# Reading the interface of a minibinder, mutation by mutation

The target was 6-carboxy-5,6,7,8-tetrahydropterin synthase, a bacterial enzyme, and its partner was a helical minibinder of 91 residues.

Target sequence: MYISTKRFTGYPCTHRQWRDEGHCRFVHGYSREFSFWFKAKTLDEKGWVMDFGGFKEFKTFLDDTFDHTFLANADDPELPLFEEMHKKGIVKLRVLESVGMEGTSKFLHQKMNEYLDKKTGGRVYCFRVETRENEKNSGLYEEDKSGFSAV

Starting binder: SNMTEKEIYKEIIKLADQVAKAAAKGDNKKQRKLDKKAAKLMKESKNSHIKALRGVLKGTKEMYGDSEEGLKVNEKIVELAADFAKKLLAQ

Predicted starting complex, target first:
């Protein structure tokens, strides 16, 4: 089993946890970083798990979703206000089911594997994603797939 | 701490006019001070829309730092807060 990693950096975005009665109820932001762990049973013709120059479409998706955006939960009661802000050019609104680090990692795990299935025909699998909000804190999602797990 | 909601709304409208004047003159240092004052004032409101707008105003610092683009976005946020304050005073 071969393993390789890719990190994408430079995603200043803001979010709010509207259910939190503490600090996270208010909009706050970080420059997020995303790390992906890939595995494959075989290397490609160039001896790689994945050509990292082949992530242009995926980077475009990350840029659209997380670069200078405001992330709001789909069930946030202030969504009509945030939609008005978006129309007025105040925020670049992105509505997600989860805006926290752990939920973002699960979301990106799904999106990366959809991309890898298209690009590699299932030869490459992403088994771990990390969303890092700063030097101290990150959230991970990890899921093995049948035929790639030693367990 | 002793301000009523109506007093907060009147002060938001007054601050928004001051922000607009500073922005028109290109006085970035003055606008940054006024934006900070607006965020502090909006924090004292119990109105959920004003609280959300305060949060967005604070969040632009994380996205734009002290850039010119951040100042333009902040002016729009404070203007929108003043528009809501006017509607609330008219109720």
């Amino acid at each position: 089993m071969y393993i390789s990693t890719k990190r994408f950096t430079g995603y200043p975005c803001t979010h709010r946890q509207w259910r939190d009665e503490g600090h996270c109820r208010f909009v706050h932001g970080y420059s997020r970083e995303f790390s992906f762990w890939f595995k494959a049973k075989t290397l490609d013709e160039k001896g790689w798990v994945m050509d990292f120059g082949g992530f242009k479409e995926f980077k475009t998706f990350l840029d659209d979703t997380f670069d200078h955006t405001f992330l709001a939960n789909a069930d946030d009661p202030e969504l009509p206000l945030f939609e008005e802000m978006h129309k007025k050019g105040i925020v670049k609104l992105r509505v997600l089911e989860s805006v926290g680090m752990e939920g973002t990692s699960k979301f990106l795990h799904q999106k990366m594997n959809e991309y890898l299935d298209k690009k590699t025909g299932g030869r490459v699998y992403c088994f771990r994603v990390e969303t890092r909000e700063n030097e101290k804190n990150s959230g991970l999602y990890e899921e093995d797939k049948s035929g790639f797990s030693a367990v | 701490s002793n301000m009523t909601e109506k007093e907060i709304y009147k002060e938001i409208i007054k601050l928004a006019d001051q922000v607009a004047k500073a922005a028109a003159k290109g006085d970035n240092k003055k606008q940054r001070k006024l934006d900070k004052k607006a965020a502090k004032l909006m924090k004292e409101s119990k109105n959920s829309h004003i609280k959300a707008l305060r949060g967005v105003l604070k969040g632009t610092k994380e996205m734009y730092g002290d850039s010119e683009e951040g100042l333009k976005v902040n002016e729009k946020i404070v203007e929108l807060a003043a528009d809501f304050a006017k509607k609330l005073l008219a109720q």

The site included a target helix bearing L81, F82 and M85, loop residues such as H68, E78 and I90, and the strand residue T14. The starting binder met this surface with its third and fourth helices.

None of these binders was made or assayed, so all structures and binding effects are predictions. Each design was built on the running best and compared with it.

## 1. D83E

The predicted verdict on D83E was improved binding. In binder helix 4, D83 had made no lasting contact with the target, whereas E83 formed a salt bridge with target K88. Glutamate carries the same charge one methylene farther out, and that reach probably outweighed the cost of approaching the negatively charged target E84. This design became the running best.

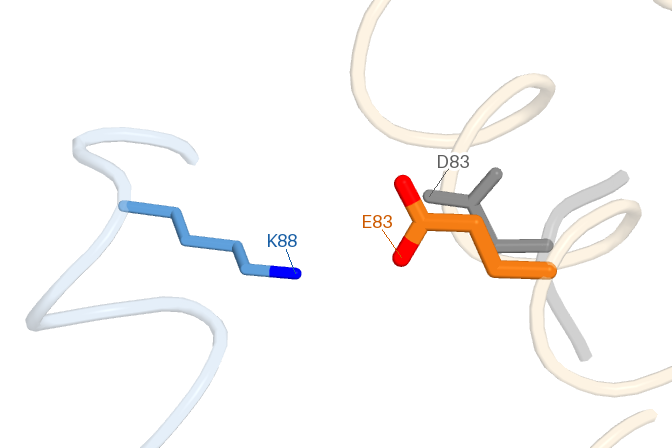
D83E beside target K88, with the old side chain in gray, the new one in orange and the target in blue. Only one of the repeated predictions is pictured each time, with dashes for its possible hydrogen bonds; a bond that most other predictions lack is treated as absent in the text.

## 2. I77F+E83L

Applied to this binder, I77F+E83L was predicted to be highly detrimental. In helix 4, I77 had rested against target I90 and E83 had paired with target K88, but the variant could not be placed reliably. Crowding by the ring or loss of the salt bridge could have been responsible, and neither mutation was kept.

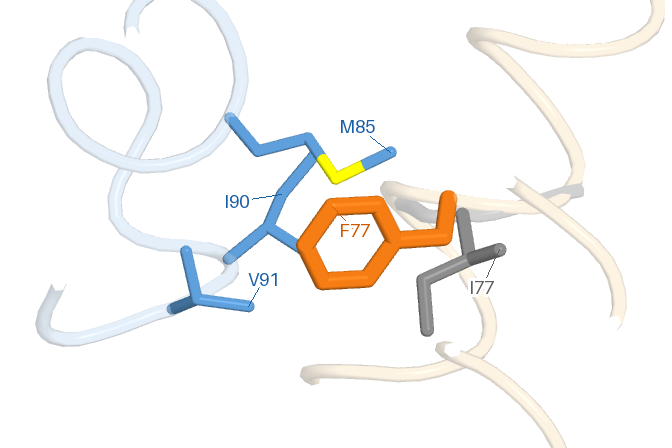
I77F, with the variant laid onto the earlier design's pose, near target M85, I90 and V91.

## 3. L53S

Here L53S lowered predicted binding. Leucine in binder helix 3 had lain against target L81 and M85, and with serine no dependable binding arrangement emerged. A small polar side chain was probably a poor cover for these two nonpolar residues.

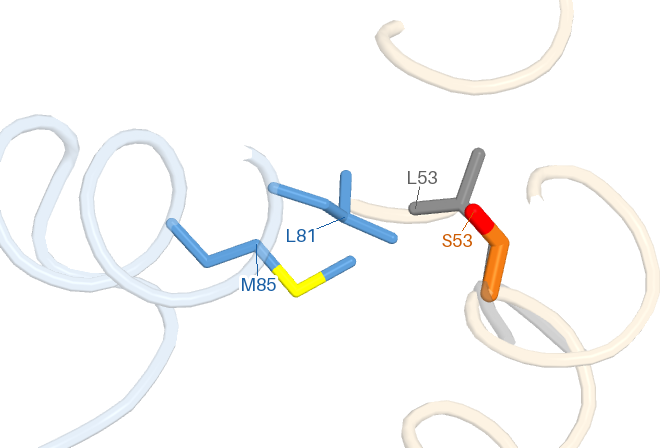
L53S with target L81 and M85.

## 4. Y64E

As for Y64E, the binder ended up binding worse in the model. Y64 in helix 3 had leaned on target H68, while glutamate found no stable partner. A new hydrogen bond from binder K76 to the backbone of target K88 did not make up the difference, suggesting that the broad aromatic surface was useful.

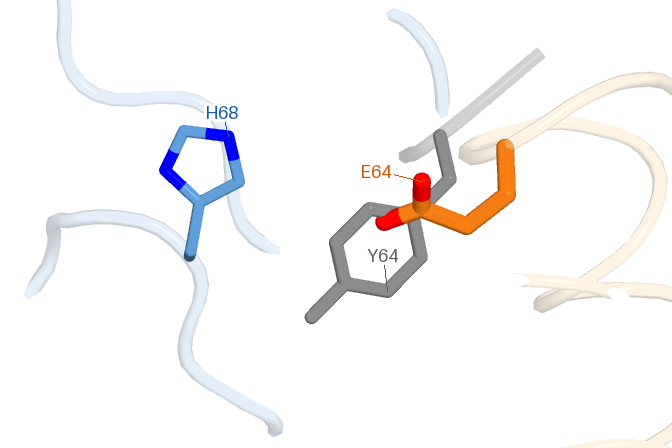
Y64E with target H68.

## 5. V56L+V73A

V56L+V73A amounted to a probable impairment, and a large one. Binder V56 in helix 3 had touched target M85, and V73 in helix 4 had touched target I90. With one enlarged and the other trimmed, the binder's placement became uncertain, and the two effects could not be separated.

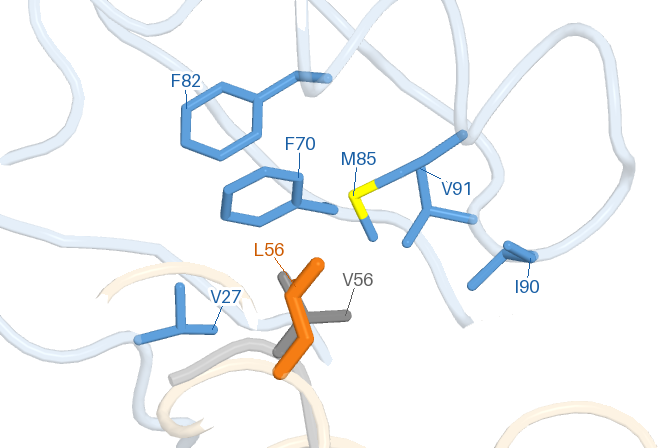
V56L among target V27, F70, F82, M85, I90 and V91.

## 6. A52N+Y64T

The computed verdict on A52N+Y64T was reduced binding. In helix 3, A52 had sat against target E78 and F82, whereas N52 contacted target V27 and hydrogen-bonded to its backbone. T64 only grazed target H68, the tyrosine's former partner.

Elsewhere, binder M63 reached target P12 and binder K76 bonded to the backbone of target K88, but the E83 salt bridge disappeared. Weaker contact with H68 would fit the Y64E result, although either mutation could have contributed.

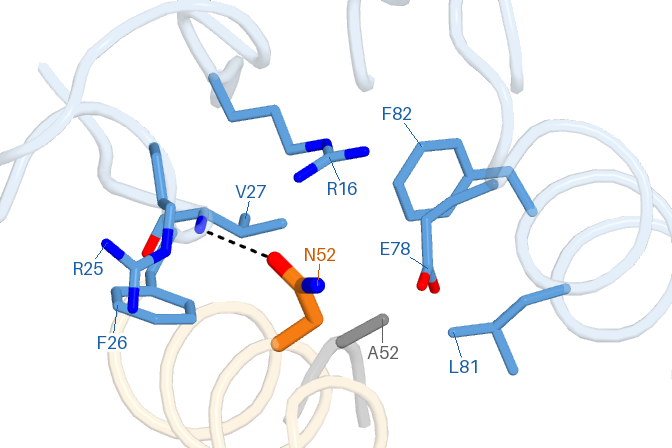
A52N among target R16, R25, F26, V27, E78, L81 and F82.

## 7. V73Y

V73Y was predicted to be strongly detrimental to binding. Valine in helix 4 had nestled against target I90, and the tyrosine variant had no trustworthy docking position. A bulky, rigid ring may have been hard to accommodate beside this target loop.

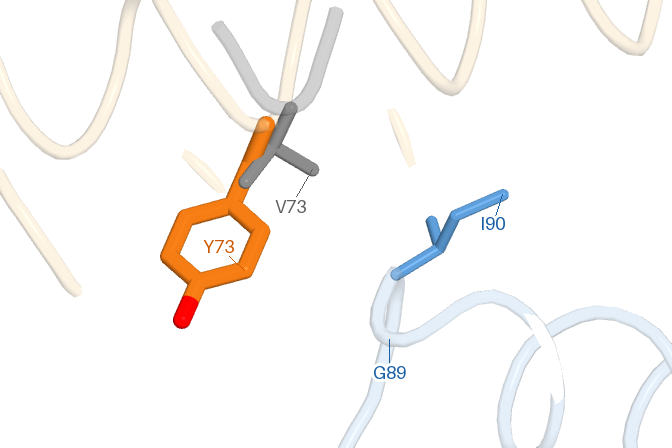
V73Y with target G89 and I90.

## 8. V56I

Here V56I lowered modelled binding. Isoleucine preserved the helix 3 valine's contact with target M85 and also reached target V27 and V91. The contacts alone did not explain the decline, a reminder that touching more residues need not mean fitting better.

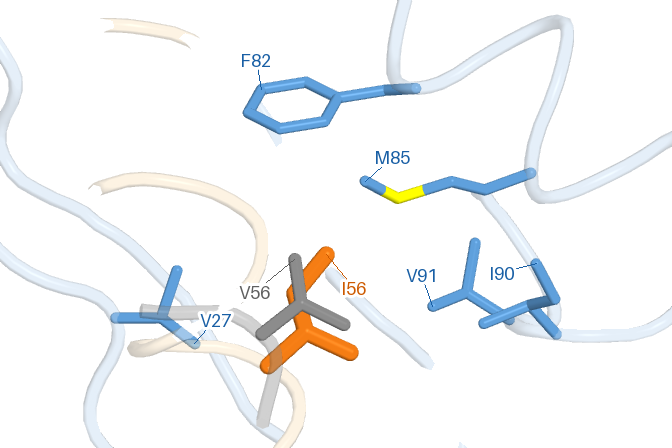
V56I among target V27, F82, M85, I90 and V91.

## 9. E62R

With E62R, the binder was expected to bind worse. E62 in helix 3 had lain against target G29, and the arginine variant's position was left in doubt. Arginine both reverses the charge and lengthens the side chain, and either might have been unwelcome. The running best still carried only D83E.

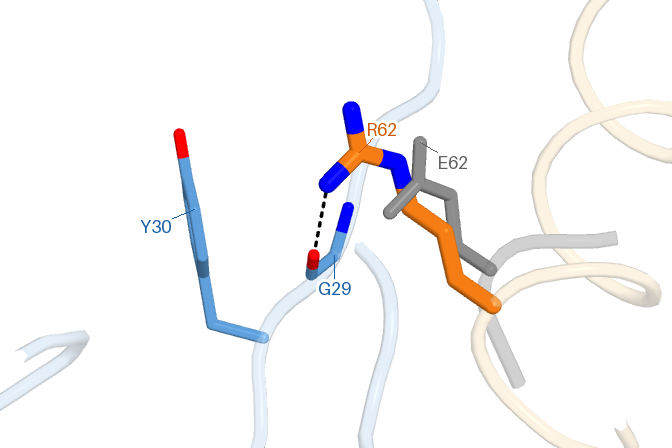
E62R with target G29 and Y30.

## 10. A52I

A52I came out as a large predicted improvement. Alanine in helix 3 had contacted target E78 and F82, while isoleucine settled against E78 and L81. Binder M63 gained contacts with target P12 and T69, and binder L80 with target K88, although binder S48 lost its hydrogen bond to E78.

The larger hydrophobic side chain probably filled the space beside L81 better, and the distant changes suggested a small adjustment in how the binder sat. A52I joined D83E in the running best.

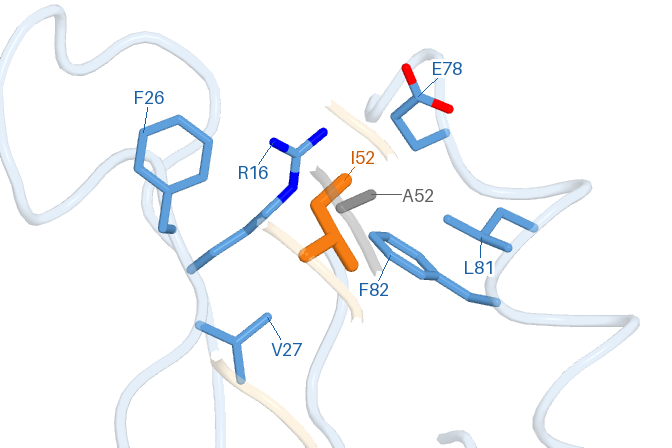
A52I among target R16, F26, V27, E78, L81 and F82.

## 11. I52S

The verdict on I52S was greatly reduced predicted binding. Where isoleucine had pressed against target E78 and L81, serine merely brushed these residues, R16 and F82. Binder K51, V56 and E62 lost their respective contacts with target F26, V27 and Y30.

Gains elsewhere, including the restored hydrogen bond from binder S48 to target E78, did not compensate. This supported the inference that position 52 benefited from nonpolar bulk, and I52 stayed.

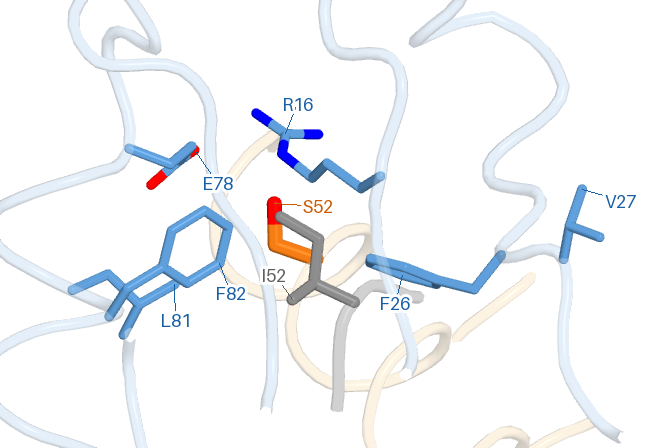
I52S among target R16, F26, V27, E78, L81 and F82.

## 12. L53F

Applied to the running best, L53F was predicted to be roughly neutral. Leucine now touched only target M85, while phenylalanine reached L81 as well. Binder L80 gained contact with M85, but binder H49 left L81, and binder E62 lost its contacts with target Y30 and S31.

Together with L53S, this suggested that position 53 preferred a hydrophobic residue but allowed some freedom in shape. Leucine was retained.

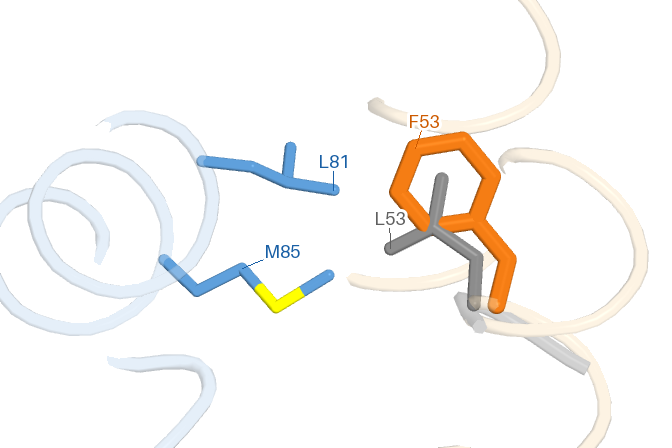
L53F with target L81 and M85.

## 13. K76L+E83Y

Here K76L+E83Y sharply lowered computed binding. In helix 4, K76 had lain along target I90, and E83 had sat near target E84. Replacing both charged residues left no convincing model of the complex, so the cause remained unclear. Any relief of repulsion near E84 was evidently not enough.

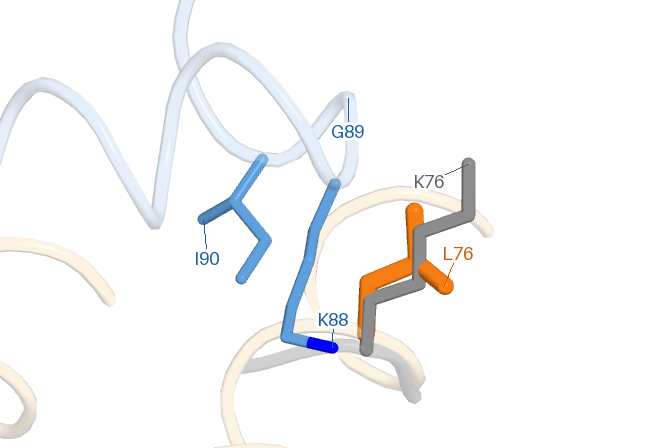
K76L with target K88, G89 and I90.

## 14. V73K+I77T

As for V73K+I77T, the binder ended up with better predicted binding. Both original helix 4 residues had contacted target I90. K73 instead hydrogen-bonded to the backbone of target G89, while T77 only skimmed I90. Binder K76 gained a bond to the backbone of target K88, and binder K58 met target Y30, although contacts with target V27, S31 and T69 were lost.

Flexible lysines can donate hydrogen bonds to exposed loop carbonyls, which may explain the gain. Neither mutation was tried alone, and both entered the running best.

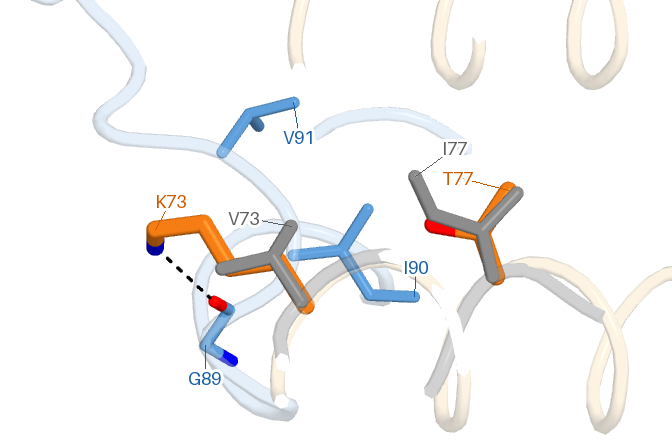
V73K+I77T with target G89, I90 and V91.

## 15. G55F+V56T

G55F+V56T registered as a severe predicted impairment. In helix 3, G55 had lightly touched target V27, and V56 had rested on target M85. The variant adopted a different pose, with F55 against target A74 and D75, and T56 touching target L79 and hydrogen-bonding to the A74 backbone.

The ring may have lacked room in the original pose, or threonine may have been too polar beside M85. Neither mutation was kept.

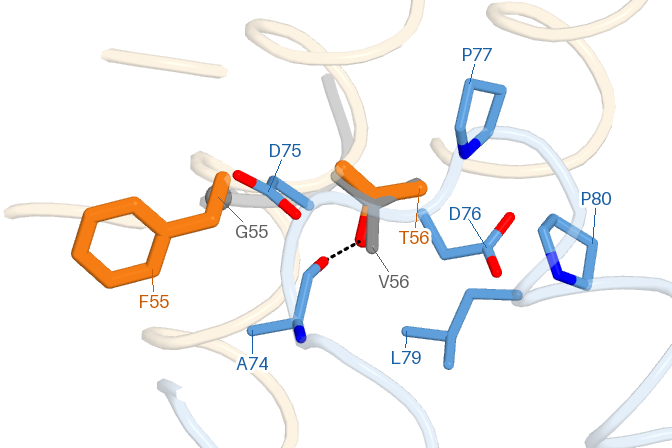
G55F+V56T, with the old binder laid onto the new pose, near target A74, D75, D76, P77, L79 and P80.

## The final design and the target's preferences

The best design overall was design 14, carrying A52I+V73K+I77T+D83E. It was predicted to bind far better than the start, with a confidently modelled interface.

Final binder: SNMTEKEIYKEIIKLADQVAKAAAKGDNKKQRKLDKKAAKLMKESKNSHIKILRGVLKGTKEMYGDSEEGLKKNEKTVELAAEFAKKLLAQ

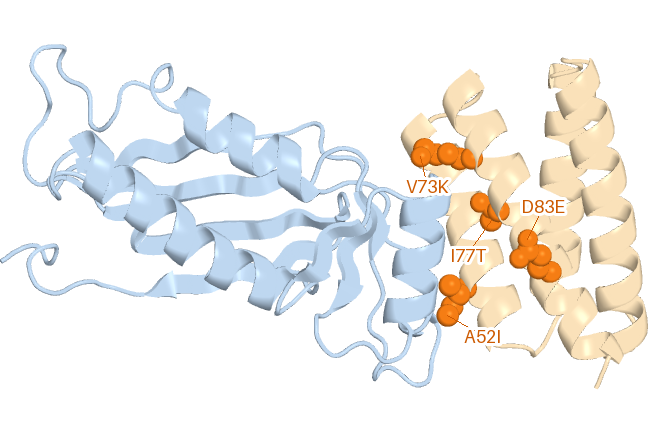
The whole final complex, with the target in pale blue, the binder in pale orange and the side chains that differ from the start as orange spheres.

The predictions favored well-fitted hydrophobic side chains against target L81 and M85. On binder helix 3, that meant isoleucine at 52, valine at 56 and leucine or phenylalanine at 53, although L53 made no steady contact in the final model. Binder H49 and F84 also covered L81, with H49 hydrogen-bonding to target E78. Farther along helix 3, E62 met target Y30, M63 spanned target P12, C13, T14 and H68, and Y64 rested on H68.

On helix 4, the predictions favored long polar side chains: lysines at 73 and 76 reaching the backbone of target G89 and K88, accompanied by T77. Glutamate was preferred to aspartate at 83, though its salt bridge did not persist in the final model.

They argued against serine at binder positions 52 or 53, isoleucine at 56, arginine at 62, glutamate at 64 and tyrosine at 73. Phenylalanine at 55 or 77 and uncharged residues at 76 or 83 also warranted caution, but that evidence came only from paired mutations.